The target is a DUF3168 domain-containing protein from Sphingobium, possibly a single domain of it. Its site is formed by two helical stretches and neighbouring loops.

Target sequence: MDMQQALRHRIRSSHAVAAIAGTKVDWGNRTGLPAVSLIIVSGDLAQHMKGTQALQFARVQADCWAATYAEAKALADAVIAACLPRALVEGVLFRTASATLPRDLGEQTSTVYIHRKQTDLTIRYSLP

Starting binder, a 118-residue nanobody: EVQLVESGGRLVRTGGSLRLSCAASGSISIIDRMGWFRQAPGKEREVVALINTETGSTWHADFVKGRFTISRDNAKNTVYLQMNSLKPEDTAVYYCAARGNYGDNRYWGQGTQVTVSS

Predicted starting complex, target first:
């Protein structure tokens, strides 16, 4: 079971995320506006921990994009809330996560300002 | 192309109730999110409530929780905002908005005025 697939599913299943971003939760580049984009910043490769895999971790950068500040903030709050509690999702046991306070990293395009709230999630997990 | 038509805005007294409607027409199959924004004179447009039109999932801004409820009627392609316990601070032009499953486009209605008097 793939931790990245499980985490994406977990975030997409949040009612608040679904209301704000629809299905636009993806690894890599954003796929809409509002949207969540996810990038692994660091962590353990699963095969390095084969014999003693009680706990693995990944640091995941979550960017929450929206045309208004309020939507971006609401989306970041929803993503954090979706990821913090312990849960079993698609065969991945997620432990209690931690998150950094979302940072404002908005960008001005030639025609519109796009708000970006970025949080770094520390995801701790195991494969039962 | 998607067209959004709001209705229901008018003058009401403090403590009163009002229901706004937003009917969507045109290429509506491309829309999966709708919502309400508002803008008071001299202020920025702010999000009030959002709904996923495919799943029914909702989100409401903190300043309206417990007072406003977004809902939908899929048969009529219509989204509603039930506004209860209205305050003078709720006075604004209320805009319906929609977003599609592709691209960054957002569609806006022309707005409907809500005025709450003391």
């Amino acid at each position: 079971m793939d931790m990245q697939q499980a985490l994406r599913h977990r975030i997409r299943s949040s009612h608040a995320v679904a209301a704000i971003a629809g299905t636009k939760v993806d690894w890599g580049n954003r796929t809409g506006l509002p949207a969540v984009s996810l990038i692994i910043v660091s962590g353990d490769l699963a095969q390095h921990m084969k014999g003693t895999q009680a706990l693995q971790f990944a640091r995941v950068q979550a960017d929450c994009w929206a045309a208004t500040y309020a939507e971006a903030k609401a989306l970041a709050d929803a993503v954090i809330a979706a990821c913090l509690p312990r849960a079993l999702v698609e065969g991945v046991l997620f432990r209690t996560a931690s998150a950094t306070l979302p940072r404002d990293l908005g960008e001005q395009t030639s025609t519109v300002y796009i708000h970006r709230k970025q949080t770094d999630l520390t995801i701790r997990y195991s494969l039962p | 192309e998607v067209q959004l038509v709001e209705s229901g805005g008018r003058l009401v007294r403090t403590g009163g109730s009002l229901r706004l409607s937003c009917a969507a027409s045109g290429s509506i199959s491309i829309i999966d999110r709708m919502g309400w924004f508002r803008q008071a004179p001299g202020k920025e447009r702010e999000v009030v409530a959002l709904i996923n039109t495919e799943t029914g999932s909702t989100w409401h801004a903190d300043f309206v929780k417990g007072r406003f409820t977004i809902s939908r009627d899929n048969a009529k392609n219509t989204v509603y905002l039930q506004m209860n316990s209205l305050k003078p601070e709720d006075t604004a032009v209320y805009y319906c908005a929609a977003r599609g499953n592709y691209g960054d486009n957002r569609y806006w209605g022309q707005g409907t005025q809500v005025t709450v008097s003391s």

Numbering runs sequentially along each chain, with no antibody scheme applied. All structures and binding changes are computed predictions, not laboratory measurements.

At the start, the binder's CDR1 and CDR2 loops meet the target around His15 to Gly22, while CDR3 reaches target Lys24, Arg30, Leu33, Pro34 and Glu71. Each round alters the baseline, meaning the best binder so far.

Round 1. If the binder is given asparagine in place of Arg33, it is predicted to bind far worse. This CDR1 arginine hydrogen-bonds to the backbone of target Ile20, Ala21 and Pro34 and rests against Ala21 and Gly22. The variant has no reliable placement, perhaps because asparagine cannot reach those backbone groups.

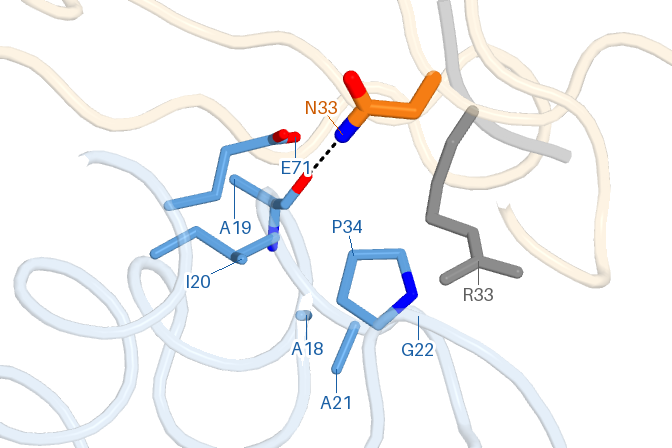
Asparagine (orange) in place of Arg33 (gray), with target Ala18 to Gly22, Pro34 and Glu71 in blue. Only one of the repeated predictions is pictured each time, with dashes for its possible hydrogen bonds; only those that persist from model to model count as bonds in the text.

Round 2. Note on arginine in place of Asn101: predicted binding goes up. Either residue at this CDR3 position makes a backbone hydrogen bond to target Lys24, and binder Arg99 loses its packing against target Leu33, so the contacts do not explain the gain. Arg101 joins the baseline.

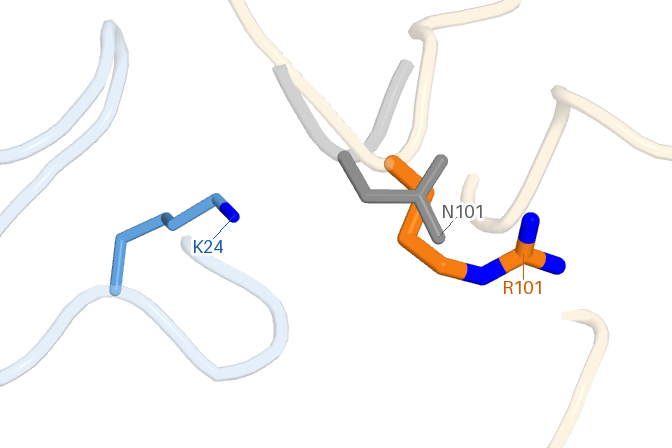
Arginine in place of Asn101, beside target Lys24.

Round 3. The variant assessed here has alanine in place of Ser57, and its modelled binding is about level with the baseline's. This CDR2 position gives up a hydrogen bond to target His15 but still leans on it, suggesting the bond adds little. Ser57 stays.

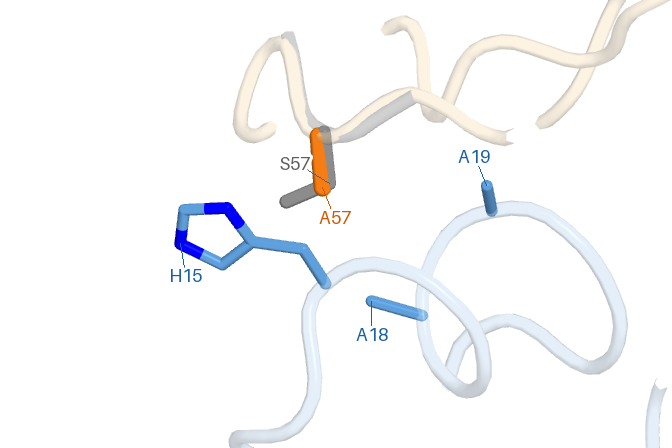
Alanine in place of Ser57, with target His15, Ala18 and Ala19.

Round 4. When introduced together, methionine in place of Arg33 and valine in place of Asn52 severely impair predicted binding. Both original residues hydrogen-bond to target backbone, CDR2's Asn52 at Ala18. Nonpolar side chains cannot do this, which may explain why no dependable complex emerges, though their effects cannot be separated. Neither is kept.

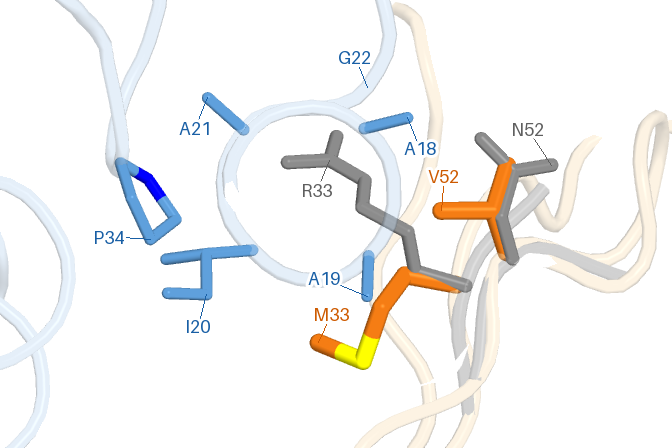
Methionine in place of Arg33 and valine in place of Asn52, overlaid on the baseline pose with target Ala18 to Gly22.

Round 5. Glutamine in place of Leu50, with serine in place of Asp104, appears highly detrimental to computed binding. Leu50 in CDR2 sits against target Ala19 and Ile20. Asp104 in CDR3 forms a salt bridge with target Arg30 and a hydrogen bond to the Leu33 backbone. The variant cannot be placed with confidence, and lost hydrophobicity, lost charge or both could be responsible. The baseline stands.

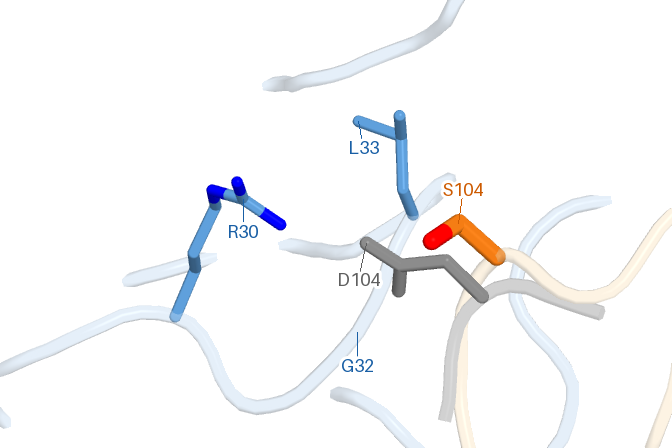
Serine in place of Asp104, overlaid on the baseline pose with target Arg30, Gly32 and Leu33.

Round 6. With phenylalanine in place of Arg33 and valine in place of Thr58, the binder is expected to bind much less tightly. No convincing pose remains. Thr58 in CDR2 only grazes target His15, Ala16 and Ala19, so losing the arginine's hydrogen bonds is the likelier cause, though the pair cannot establish it. Both are dropped.

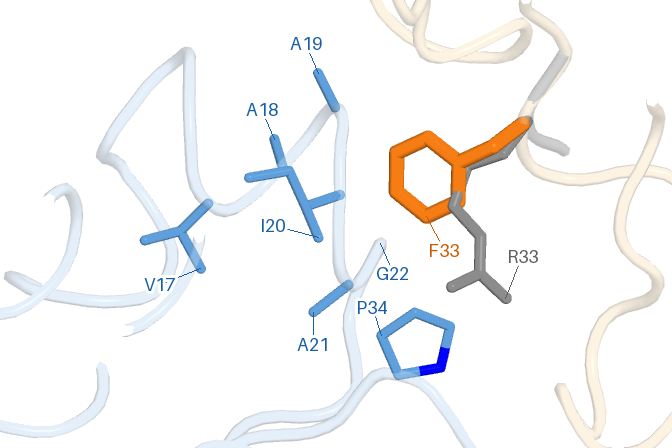
Phenylalanine in place of Arg33, overlaid on the baseline pose with target Val17 to Gly22 and Pro34.

Round 7. If the binder is given methionine in place of Asp104, it is predicted to bind far worse. Methionine has no charge to pair with target Arg30, and the binder's placement becomes uncertain. With this position changed alone, the aspartate's polar contacts look important. Asp104 stays.

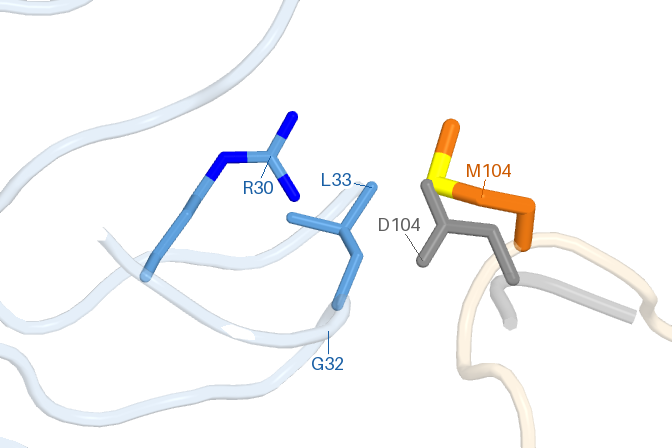
Methionine in place of Asp104, overlaid on the baseline pose with target Arg30, Gly32 and Leu33.

Round 8. Note on tryptophan in place of Leu50: predicted binding goes down sharply. The variant lacks a trustworthy pose. Tryptophan is also hydrophobic, but its rings are probably too bulky for the space leucine fills beside target Ala19 and Ile20. Leu50 stays.

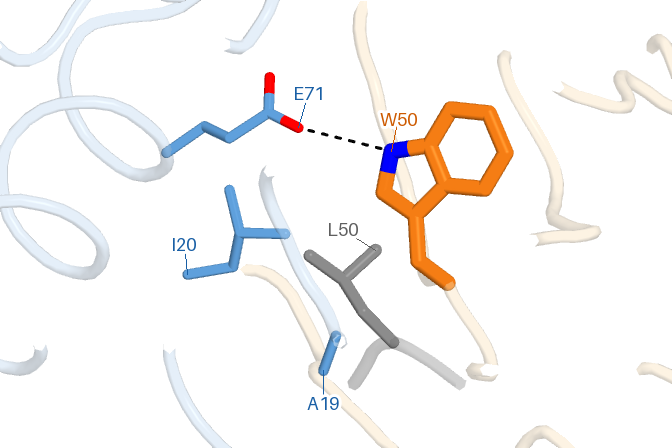
Tryptophan in place of Leu50, with target Ala19, Ile20 and Glu71.

Round 9. This variant has phenylalanine in place of Asn52 and leucine in place of Arg106, and its computed binding is far weaker than the baseline's. Phenylalanine cannot reproduce the asparagine's hydrogen bond to target Ala18. CDR3's Arg106 only brushes target Ala67 in this baseline, but pairs with target Glu71 in the starting model, so either loss may matter. The complex is poorly defined, and neither substitution is kept.

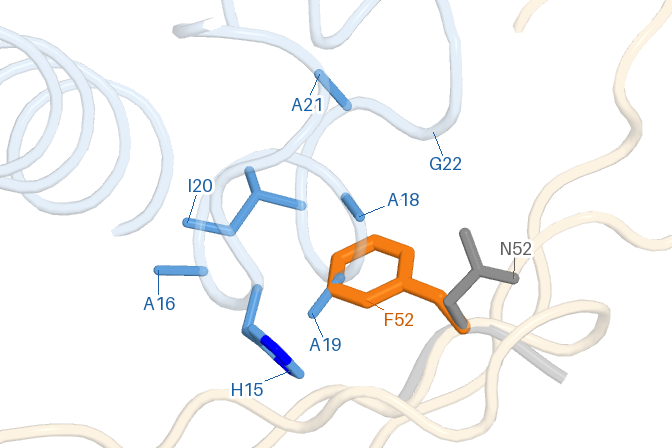
Phenylalanine in place of Asn52, overlaid on the baseline pose with target His15, Ala16 and Ala18 to Gly22.

Round 10. When introduced into this binder, tyrosine in place of Arg33 greatly impairs modelled binding. No reliable arrangement is found. A hydroxyl on a rigid ring seems a poor replacement for arginine's flexible reach to the backbone of target Ile20 and Ala21. Arg33 stays.

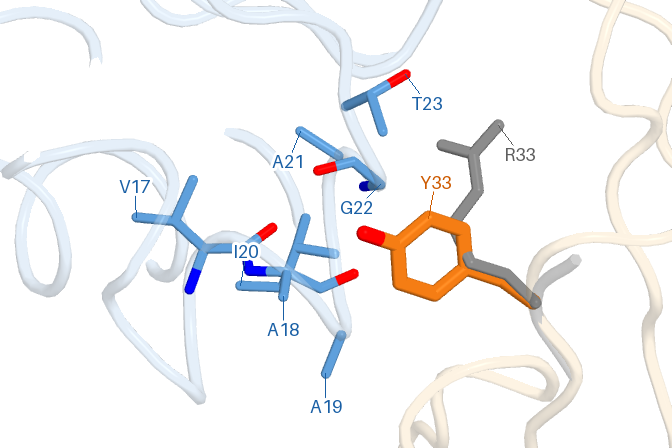
Tyrosine in place of Arg33, overlaid on the baseline pose with target Val17 to Thr23.

Round 11. Aspartate in place of Glu54, with tyrosine in place of Ser57, appears beneficial to predicted binding. Neither acid at CDR2 position 54 holds a steady contact with the target. Tyr57 gives up the hydrogen bond to target His15 but lies against both His15 and Ala18. Broader packing is a plausible reason, although neither substitution is tested alone. Both join the baseline.

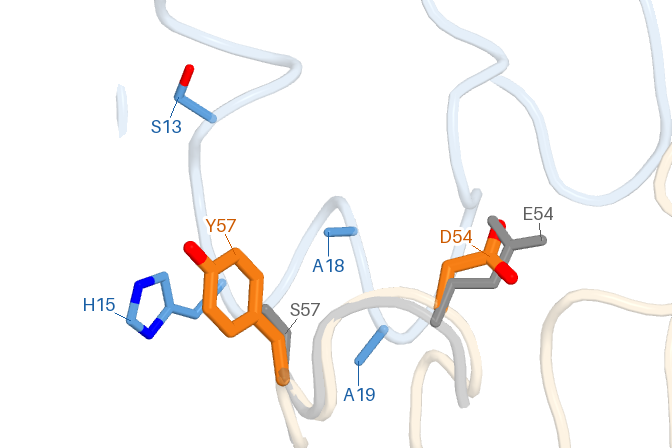
Tyrosine in place of Ser57 and aspartate in place of Glu54, with target Ser13, His15, Ala18 and Ala19.

Round 12. With isoleucine in place of Leu50, the binder is expected to bind less tightly. Contact with target Ala19 and Ile20 survives, but binder Arg33 loses its hydrogen bond to the target Ala21 backbone. Branching closer to the main chain may alter the fit. Leu50 stays.

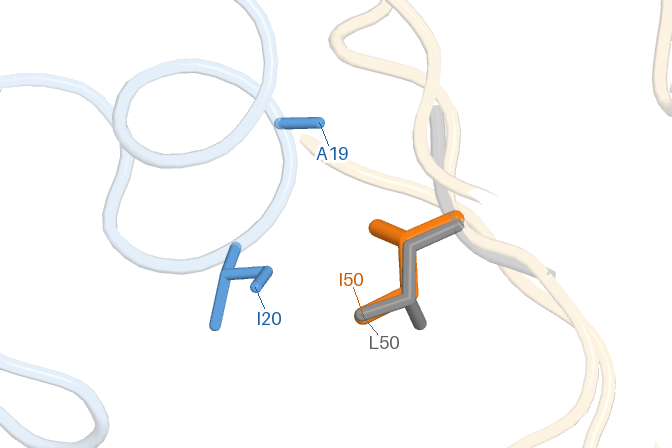
Isoleucine in place of Leu50, with target Ala19 and Ile20.

Round 13. If the binder is given leucine in place of Arg99, it is predicted to bind better. This CDR3 position loses a salt bridge with target Glu71 but remains against target Pro34. Binder Gly100 gains a backbone hydrogen bond to target Lys24, and binder Asp104 now touches target Gly32, so leucine may help the loop settle. The bond from binder Arg33 to target Ala21 disappears here too, making it a doubtful explanation for round 12. Leu99 joins the baseline.

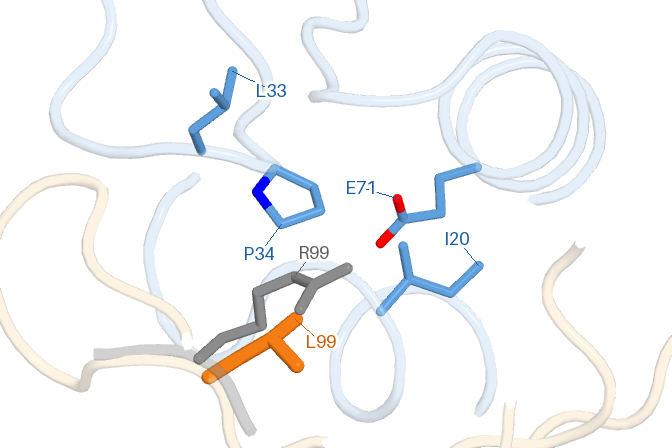
Leucine in place of Arg99, with target Ile20, Leu33, Pro34 and Glu71.

Round 14. Note on glutamine in place of Ile51 with leucine in place of Trp59: predicted binding goes down. In CDR2, position 51 loses its faint contact with target Ala19, while position 59 keeps target Ile20 and Ala74 but no longer reaches Ala16. Reduced hydrophobic coverage could explain this, though either substitution may contribute. Both are dropped.

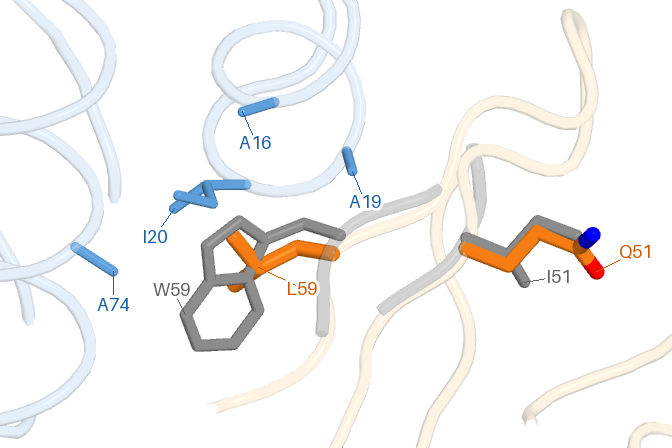
Leucine in place of Trp59 and glutamine in place of Ile51, with target Ala16, Ala19, Ile20 and Ala74.

Round 15. The variant assessed here has threonine in place of Asp32, and its modelled binding is far weaker than the baseline's. This CDR1 aspartate only skims target Gly22 and Thr23, and threonine makes no lasting contact. Binder Arg33 regains its bond to target Ala21 but leaves Gly22, and the contacts gained with target Lys24 and Gly32 in round 13 vanish. Asp32 may therefore act indirectly by positioning the loops, and it stays.

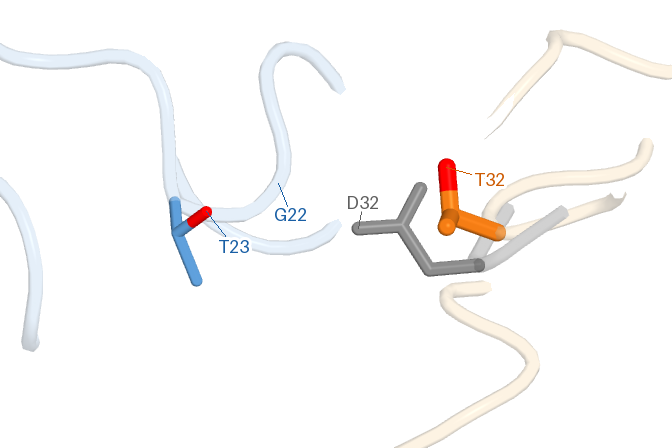
Threonine in place of Asp32, with target Gly22 and Thr23.

Round 16. When introduced into this binder, arginine in place of Ile51 has essentially no effect on computed binding. Both residues scarcely reach target Ala19, which may explain the tolerance. Binder Asp104 loses contact with target Gly32 at no evident cost. Ile51 stays.

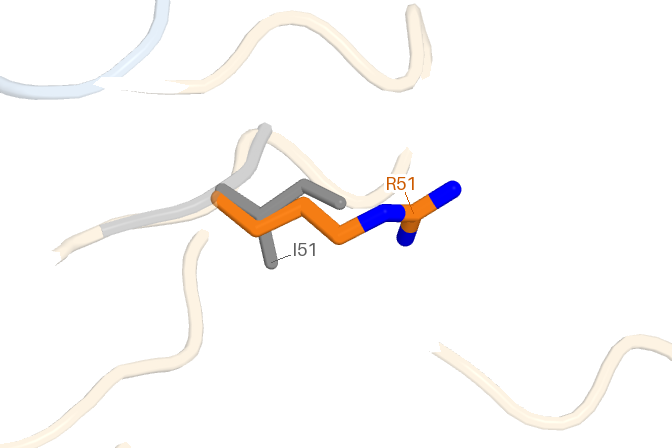
Arginine in place of Ile51, with no target residue close enough to draw.

Round 17. Methionine in place of Arg33, with tryptophan in place of Asp104, appears highly detrimental to predicted binding. The new side chains can supply neither arginine's hydrogen bond to the target Ile20 backbone nor aspartate's salt bridge with target Arg30. No credible pose results, consistent with the single substitutions at both positions. The baseline stands.

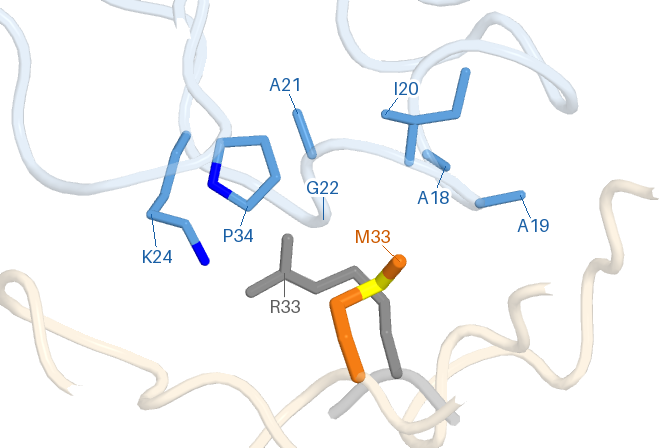
Methionine in place of Arg33, with target Ala18 to Gly22, Lys24 and Pro34.

The highest-ranked variant is that of round 13, carrying Asp54, Tyr57, Leu99 and Arg101. Its interface is confidently modelled, and it is predicted to bind far better than the start.

Final sequence: EVQLVESGGRLVRTGGSLRLSCAASGSISIIDRMGWFRQAPGKEREVVALINTDTGYTWHADFVKGRFTISRDNAKNTVYLQMNSLKPEDTAVYYCAALGRYGDNRYWGQGTQVTVSS

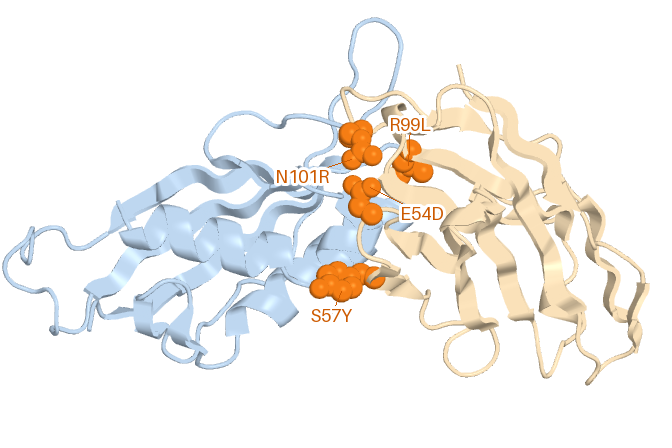
The final complex, with the target pale blue, the binder pale orange and side chains that differ from the start as orange spheres.

The predictions favor a binder that combines hydrogen bonds to this target's backbone with well-fitted hydrophobic packing. The polar anchors are binder Arg33, reaching the backbone of target Ile20, and binder Asp104, pairing with target Arg30. Binder Asn52 bonds to target Ala18, though it is never tested alone. The CDR3 backbone at Gly100, Arg101 and Gly103 holds target Lys24, and binder Arg106 pairs with target Glu71.

For packing, they favor leucine at binder position 50 against target Ala19 and Ile20, and leucine at 99 against target Pro34. Aromatic residues at binder positions 57 and 59 cover target His15, Ala16, Ile20 and Ala74, with support only from paired substitutions. The binder's untested framework residues Phe37 and Val47 sit around target Ala70 and Glu71. The predictions argue against replacing binder Arg33 or Asp104, putting a bulky or beta-branched residue at 50, or assuming that a residue with little direct contact, such as Asp32, is free to change.